# Fitting a minibinder to ribosomal protein uS5

The surface in question belongs to uS5, a protein of the bacterial small ribosomal subunit. Here a strand runs beside a helix, offering hydrophobic side chains and exposed backbone, with charged residues around the rim. An 88-residue minibinder covers it with its first and third helices.

Target sequence: MRKRFNRREKPEFEQKLVDVARVVRIVAGGRRFRFRATVVIGNQKGKVGAGIGKAGDVSSAITKAVTLAKKKMITVPIVDDTIPHEIKVKYRGAQVFLKPARKGTGIIAGGAVRAVVELAGIRNILSKIQGSSNKPNNVQATIKALELLQTKEQIYQRRGKMVKKKDDSKSEAGQVEKKLAEKSK

Starting binder: SKAELNELLGQLIQLMRAMETANPEEQEIIKRRTEALLRRVDRAYEAGPWSEEDYEVIHFLRFNLRMLIERLEEERRKREERERRHHQ

Here is the predicted structure of the unmutated complex.
């Protein structure tokens, strides 16, 4: 019996392999090695995540990386097919700089950064890697950078909520509550 | 089998590493090998049945092989565009 085509061939997130490395584990009896897989997942519509998994074989390491990536999804504020502002982030030895770009520029990024921004759905961006070339760290630095992005609207909403909460807690809430209690009686 | 899927993943990884330093002639070889590997993965998919976990690995393979092919085609288009501008 053939399985239903629609549900199985409509993955929610695309999943890109960024790196696989062999890591040595020293145990009693000698050396053993495991595989470390770095995977980026995303929907090309602003959601992206990354994960790092380790296992005795590659497929198991990838499965673990995907599971972790799904738990750590972020939403990226994409404006006009680019990011809203420049940002520089450090993560362990990696330094990643991201800058908005105009339509037609495309993605100017090395492999690790490219995987993240591509699956996030960013069409135009400038980037630079400084410091470490470690692919897992560059992926994580890029995720951190994208997570910290804010639009002008988000900044205004955050400032407005902070100001309103401060004013409400000092005087308006107390006075309104007293008036409502008197009226209801 | 899981061993078969791990072998196919190993070949994907080798192609990805080869692409990192490939010149245009090497890129054409990598493209042909990637297309052949994708056909092997599609045959493995049709040969089933696979566990649900193994179907997920097969979809992962298919996506990553297609992305590598698209990257190789993009690089070729960029070279062709530079050549047209040189003749203007």
């Amino acid at each position: 019996m053939r399985k239903r085509f629609n549900r199985r061939e409509k993955p929610e997130f695309e999943q890109k392999l960024v790196d696989v490395a062999r890591v040595v584990r020293i145990v009693a009896g000698g050396r053993r090695f495991r595989f470390r897989a770095t995977v980026v997942i995303g929907n090309q519509k602003g959601k992206v995540g990354a994960g790092i998994g380790k296992a005795g074989d590659v497929s198991s390491a990838i499965t673990k990386a995907v599971t972790l990536a799904k738990k750590k999804m972020i939403t990226v504020p994409i404006v006009d097919d680019t990011i809203p502002h420049e940002i520089k982030v450090k993560y362990r030895g990696a330094q990643v700089f991201l800058k908005p770009a105009r339509k037609g520029t495309g993605i100017i990024a090395g492999g690790a950064v490219r995987a993240v921004v591509e699956l996030a759905g960013i069409r135009n961006i400038l980037s630079k890697i400084q410091g470490s070339s470690n692919k897992p760290n560059n992926v994580q630095a890029t995720i951190k950078a994208l997570e910290l992005l804010q639009t002008k609207e988000q900044i205004y909403q955050r400032r407005g909520k902070m100001v309103k909460k401060k004013d409400d807690s000092k005087s308006e809430a107390g006075q309104v509550e007293k008036k409502l209690a008197e009226k209801s009686k | 089998s899981k061993a078969e899927l791990n072998e196919l993943l190993g070949q994907l990884i080798q192609l990805m590493r080869a692409m990192e330093t490939a010149n245009p002639e090497e890129q054409e070889i990598i493209k042909r090998r990637t297309e052949a590997l994708l056909r092997r993965v599609d045959r493995a998919y049709e040969a089933g049945p696979w566990s649900e976990e193994d179907y997920e690995v097969i979809h992962f393979l298919r996506f990553n092989l297609r992305m590598l092919i698209e990257r190789l085609e993009e690089e070729r288009r960029k070279r062709e565009e530079r050549e047209r501008r040189h003749h203007q």

All structures and outcomes here are model predictions, untested by experiment.

At the start, binder helix 1 reaches from the target's Asp57 to its Val20 and Lys135, while helix 3 lies against the target's Glu14 to Leu17. In each round, a script changes the working design, the best binder so far. Changed residues are always the binder's.

## Round 1: Glu53 to Gln, Asn64 to Leu

Predicted binding after these changes is greatly reduced. Asn64, on helix 3, had hydrogen-bonded to the backbone of the target's Gln15 and Leu17, which a leucine side chain cannot do. Glu53 had no stable partner, so the lost bonds are the likelier cause, though the model cannot place this variant reliably.

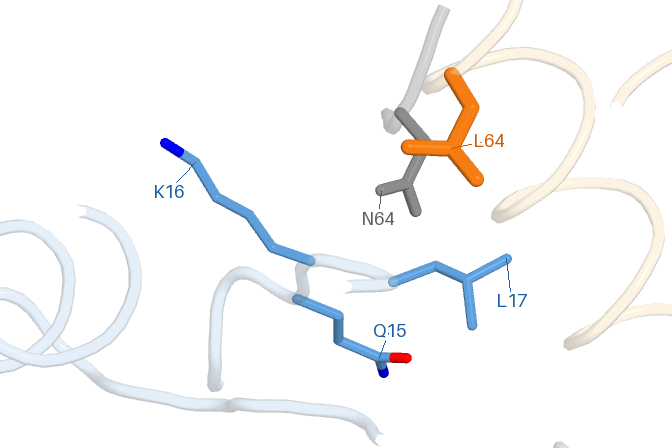
Asn64 to Leu beside Gln15, Lys16 and Leu17, with the old side chain gray, the new one orange and target residues blue. Dashes in these pictures mark polar contacts in a single prediction; the text counts only contacts that most of the models share.

## Round 2: Asn6 to Ser, Glu20 to Lys

Where these changes are made, computed affinity falls steeply. On helix 1, Asn6 had hydrogen-bonded to the target's Val58 backbone and Ser59, and the shorter serine holds on to neither. Lys20 finds a salt bridge with the target's Asp19, but puts a positive charge near Lys135, Glu20's former partner. Either change could be responsible.

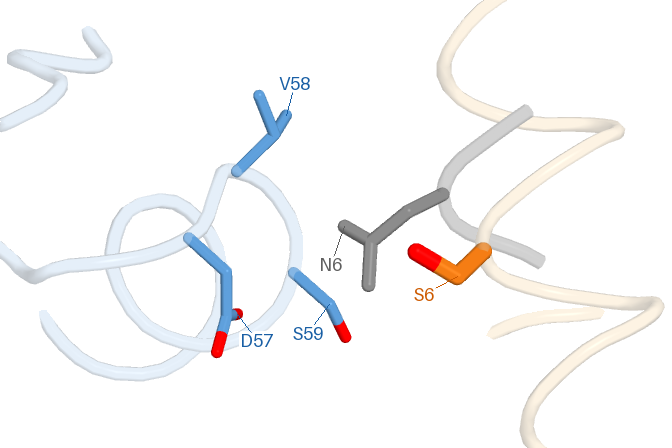
Asn6 to Ser, with the target's Asp57, Val58 and Ser59.

## Round 3: Arg17 to Asn, Tyr55 to Asn, Arg71 to Glu

As a result of these changes, predicted affinity decreases. Arg17 had hydrogen-bonded to the target's Val20 backbone, while Asn17 only grazes that residue. Asn55 loses tyrosine's faint contact with the target's Arg8. Glu71 removes a like-charge pairing with the target's Arg114 but gains no partner. The binder also shifts, costing Asn6 its backbone bonds.

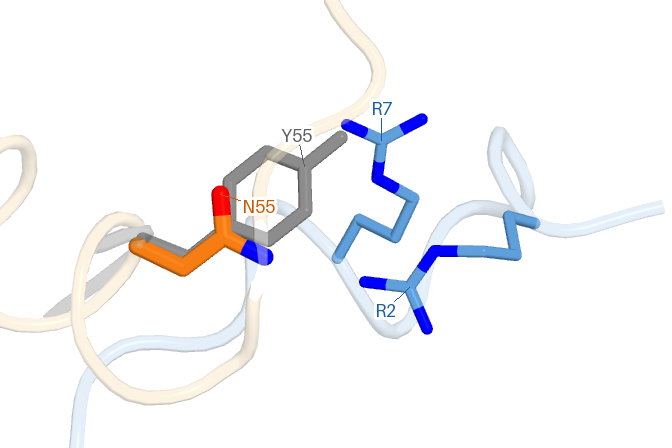
Tyr55 to Asn near the target's Arg2 and Arg7, with the old binder overlaid on the new pose.

## Round 4: Leu9 to Lys, Glu53 to Asn, Phe63 to Asp

Modelled binding strength seems far lower than for the working design. Leu9 had nestled against the target's Val58, Ser59 and Ile62, and Phe63 had covered Glu14 to Lys16. Charges probably suit these packed positions poorly. The binder moves, leaving Lys9 against the target's Ile108, Asn53 against Arg102 and Asp63 in a salt bridge with Lys128.

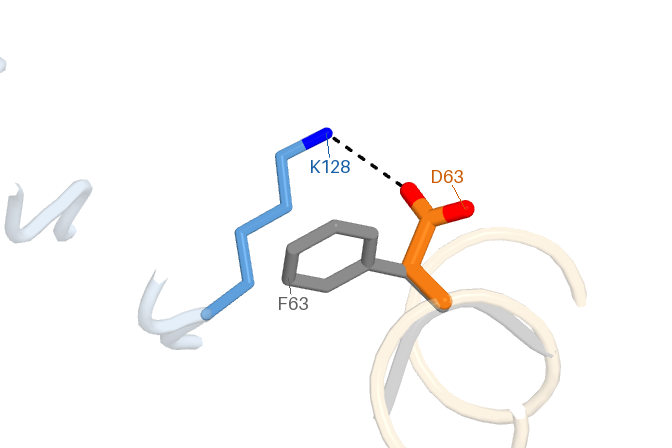
Phe63 to Asp and the target's Lys128, with the old binder overlaid on the new pose.

## Round 5: Lys2 to Tyr, Leu9 to Ile, Glu20 to Ala

Next to the working design, this variant is predicted to bind much worse. The changes disturb helix 1 along its length: Lys2 had hydrogen-bonded to the target's Ser60, Leu9 had met Val58 and Ile62, and Glu20 had paired with Lys135. Isoleucine branches closer to the backbone than leucine and may fit differently, but without a dependable pose the cause stays open.

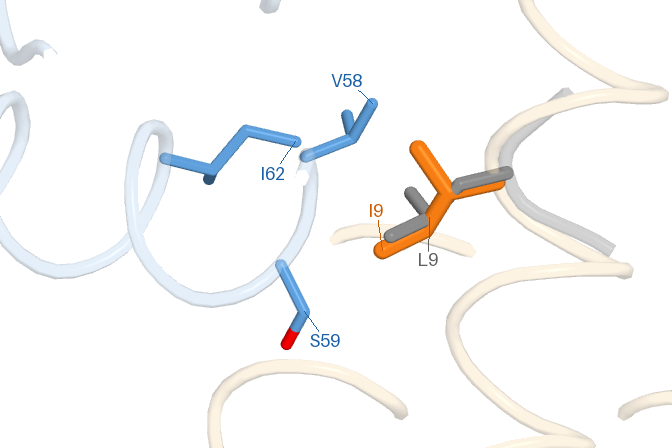
Leu9 to Ile, with the target's Val58, Ser59 and Ile62.

## Round 6: Lys2 to Arg, Leu12 to Val, Phe60 to Tyr

This variant is dropped, with far weaker predicted binding. Leu12 had only brushed the target's Leu17, and arginine keeps Lys2's charge. Phe60, however, had sat among the target's Gln15, Leu17, Val39 and Ile62, a mostly greasy spot where tyrosine's hydroxyl might lack a partner. That remains a guess, since the model settles on no clear arrangement.

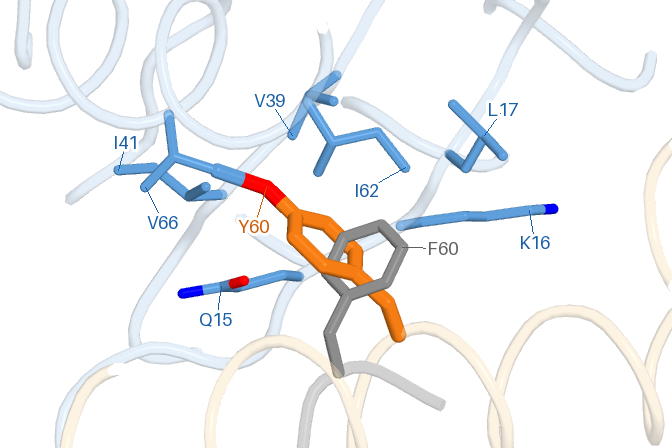
Phe60 to Tyr among the target's Gln15, Lys16, Leu17, Val39, Ile41, Ile62 and Val66.

## Round 7: Asn6 to Ile, Glu53 to Leu

Binding after these changes is predicted to be sharply reduced. Ile6 still touches the target's Asp57 but cannot make asparagine's hydrogen bonds, while Leu53 gains contact with the target's Thr63. Together with round 2, this suggests that position 6 needs both reach and polarity, although neither round changes it alone.

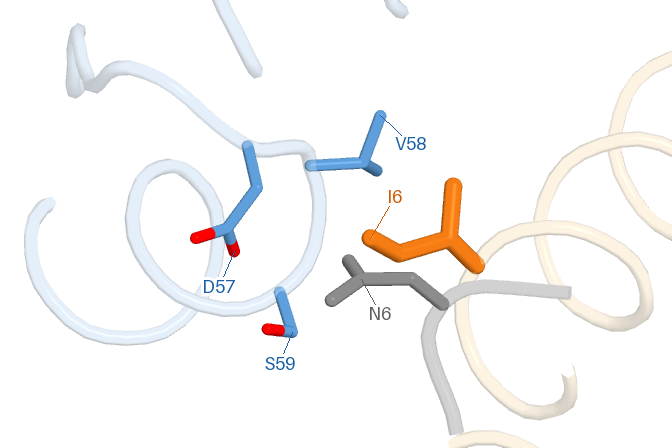
Asn6 to Ile, with the target's Asp57, Val58 and Ser59.

## Round 8: Glu53 to Asp, Glu56 to Ile

With these changes, predicted affinity climbs. Neither glutamate on helix 3 had a lasting target contact. Now Asp53 rests against the target's Thr63, and Ile56 against Thr63 and Val66, plausibly covering hydrophobic surface that glutamate left unused. The binder's Phe60 also reaches Val66, and its His59 and Phe63 meet the target's Pro11. Both changes enter the working design.

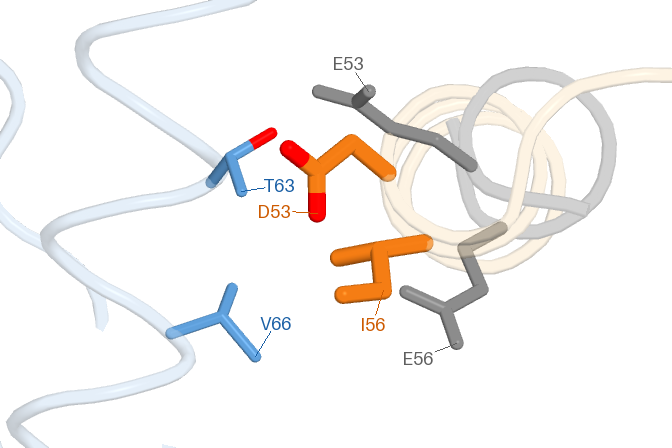
Glu56 to Ile and Glu53 to Asp, with the target's Thr63 and Val66.

## Round 9: Met16 to Gln, Phe60 to Val

Computed affinity decreases as a result of this pair. Met16 had lain against the target's Leu17, which the more polar glutamine scarcely contacts. Val60 keeps the target's Gln15 and Ile62 but gives up Lys16, Leu17, Val39 and Val66. Both changes withdraw from Leu17, and exposing it may be the problem.

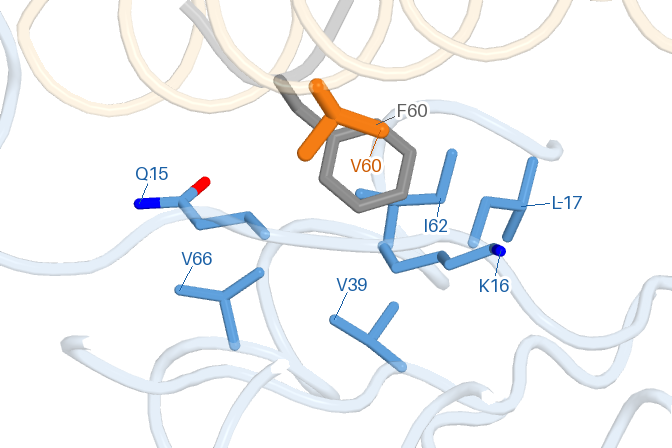
Phe60 to Val, with the target's Gln15, Lys16, Leu17, Val39, Ile62 and Val66.

## Round 10: Leu9 to Phe, Tyr45 to Trp, Phe60 to Leu

Predicted binding strength looks well below the working design's. Phe9 trades the target's Ser59 for Leu17, Trp45 on helix 2 picks up the target's Phe5, and Leu60 keeps phenylalanine's partners except Val66. The binder shifts, and its Ile56 leaves the target's Thr63. Extra bulk at position 9 may be pushing it, but the contacts alone do not explain so large a loss.

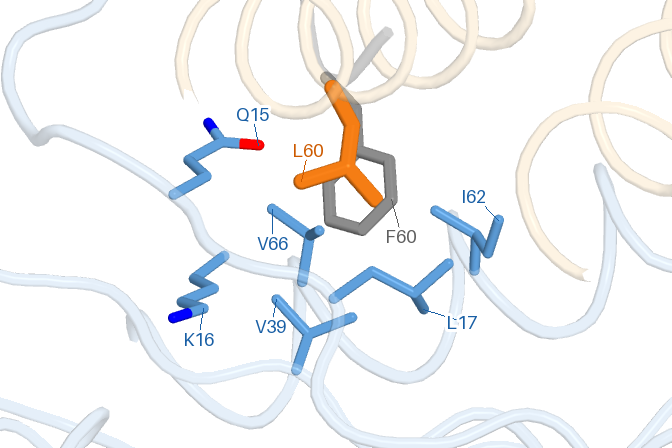
Phe60 to Leu, with the target's Gln15, Lys16, Leu17, Val39, Ile62 and Val66.

## Round 11: Asp53 to Gln, Ile56 to Phe

Compared with the working design, this variant is expected to bind worse. Gln53 loosens the contact with the target's Thr63. Phe56 keeps Thr63 and Val66 and adds Gln15, but the binder's Phe60 loses Lys16 and Val66, perhaps because the neighboring rings compete for space. A new salt bridge from binder Glu74 to target Arg114 does not appear to compensate.

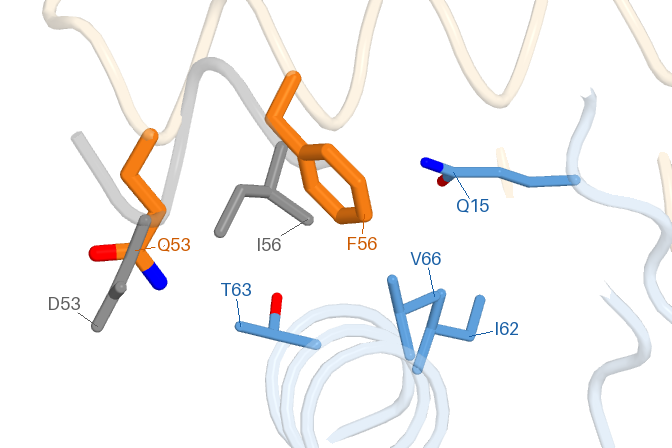
Ile56 to Phe and Asp53 to Gln, with the target's Gln15, Ile62, Thr63 and Val66.

## Round 12: Glu4 to Leu, Phe60 to Val, Asn64 to Thr

This variant is a keeper, with stronger predicted binding. Position 4 has no stable target contact before or after. Val60 touches less than phenylalanine did but holds the target's Gln15, Leu17 and Ile62. Thr64 retains a hydrogen bond to the Leu17 backbone while giving up the one to Gln15. Elsewhere, binder Ile13 gains the target's Val58, and Phe63 gains Lys16 and Leu119.

Val60 also appeared in round 9, so its effect seems to depend on its company. Here Met16 is intact and Leu17 stays covered, and the smaller side chains may let the helices settle differently. All three changes carry forward, with no way to divide the credit.

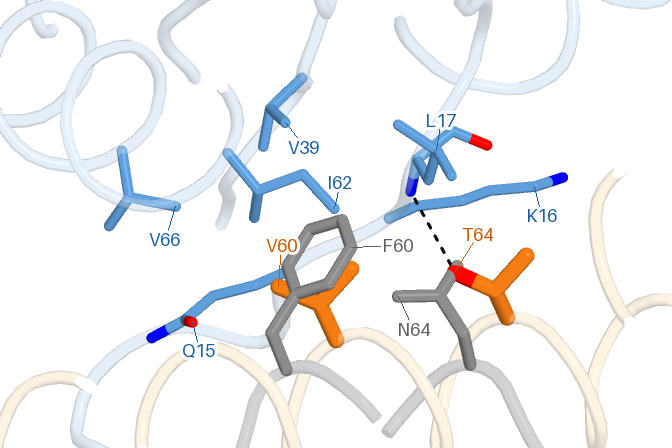
Phe60 to Val and Asn64 to Thr, with the target's Gln15, Lys16, Leu17, Val39, Ile62 and Val66.

## Round 13: Met16 to Arg, Asp53 to Leu

Predicted binding after this pair is heavily reduced. Arg16 replaces methionine's packing against the target's Leu17 and Val18 with hydrogen bonds to their backbone. Leu53 still meets the target's Thr63 but lacks aspartate's charge. As in round 9, losing hydrophobic cover at position 16 is a plausible cause, though position 53 changes in this variant too.

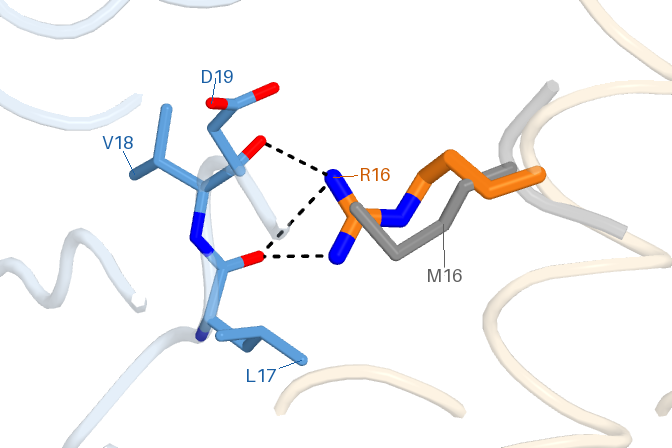
Met16 to Arg, with the target's Leu17, Val18 and Asp19.

## Round 14: Glu20 to Leu, Tyr45 to Phe

Where these changes are made, modelled affinity is roughly preserved. Leu20 gives up the salt bridge with the target's Lys135 and merely skims it, while position 45 stays out of steady contact. The bridge therefore looks dispensable, and its loss alone is unlikely to explain rounds 2 and 5. The working design stays as it is.

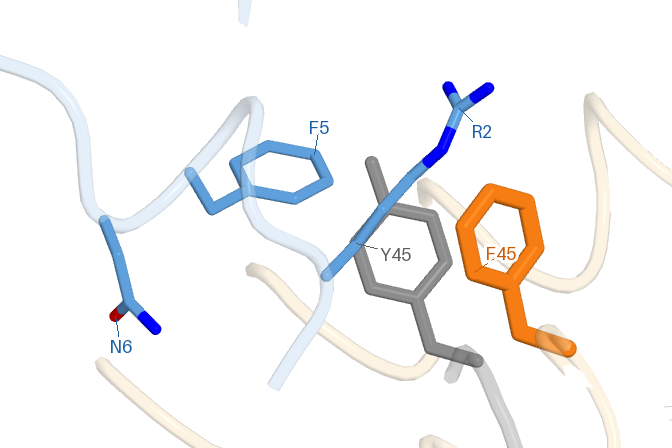
Tyr45 to Phe, with the target's Arg2, Phe5 and Asn6.

## Round 15: Lys2 to Thr, Glu46 to Asp

Predicted affinity holds about steady with these changes. Thr2 loses the hydrogen bond to the target's Ser60 and lightly touches Asp57 and Ser59. The binder's Asn6 gains a bond to Asp57, possibly offsetting the loss. Position 46 has no consistent partner either way, and neither change is kept.

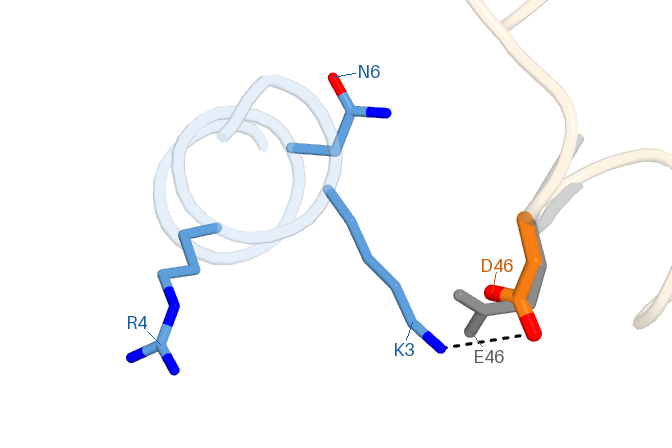
Glu46 to Asp, with the target's Lys3, Arg4 and Asn6.

## The resulting design

The best design comes from round 12 and carries Glu4 to Leu, Glu53 to Asp, Glu56 to Ile, Phe60 to Val and Asn64 to Thr. It is predicted to bind far better than the starting binder, with a confidently modelled interface.

Final binder: SKALLNELLGQLIQLMRAMETANPEEQEIIKRRTEALLRRVDRAYEAGPWSEDDYIVIHVLRFTLRMLIERLEEERRKREERERRHHQ

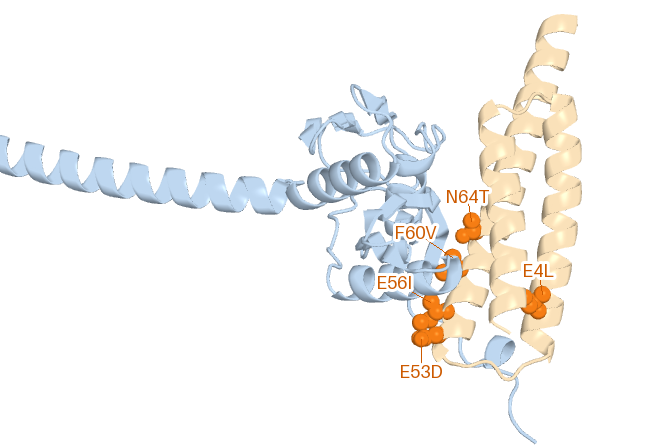
The final complex, with the target pale blue, the binder pale orange and side chains that differ from the start as orange spheres.

## What this target wants

The predictions favor hydrophobic cover across the target's strand and neighboring helix. On binder helix 1, that means Leu9 against Val58 and Ile62, Ile13 against Val20 and Val58, and Met16 over Leu17 and Val18. On helix 3, it means Ile56 against Val66, Phe63 along the strand, and a nonpolar residue at 60, where valine does well alongside Met16 and Thr64.

They also favor well-placed polar side chains: Asn6 bonding to the target's Ser59, a hydrogen-bonding residue at 64 for the Leu17 backbone, and the short Asp53 beside Thr63. Positions 2 and 20 tolerate threonine and leucine, respectively, despite losing their polar contacts.

The predictions argue against charges at 9, 16 or 63, larger rings at 9 or 56, and purely hydrophobic side chains at 6 or 64. Every round combines changes, so these preferences remain inferences from the overall pattern.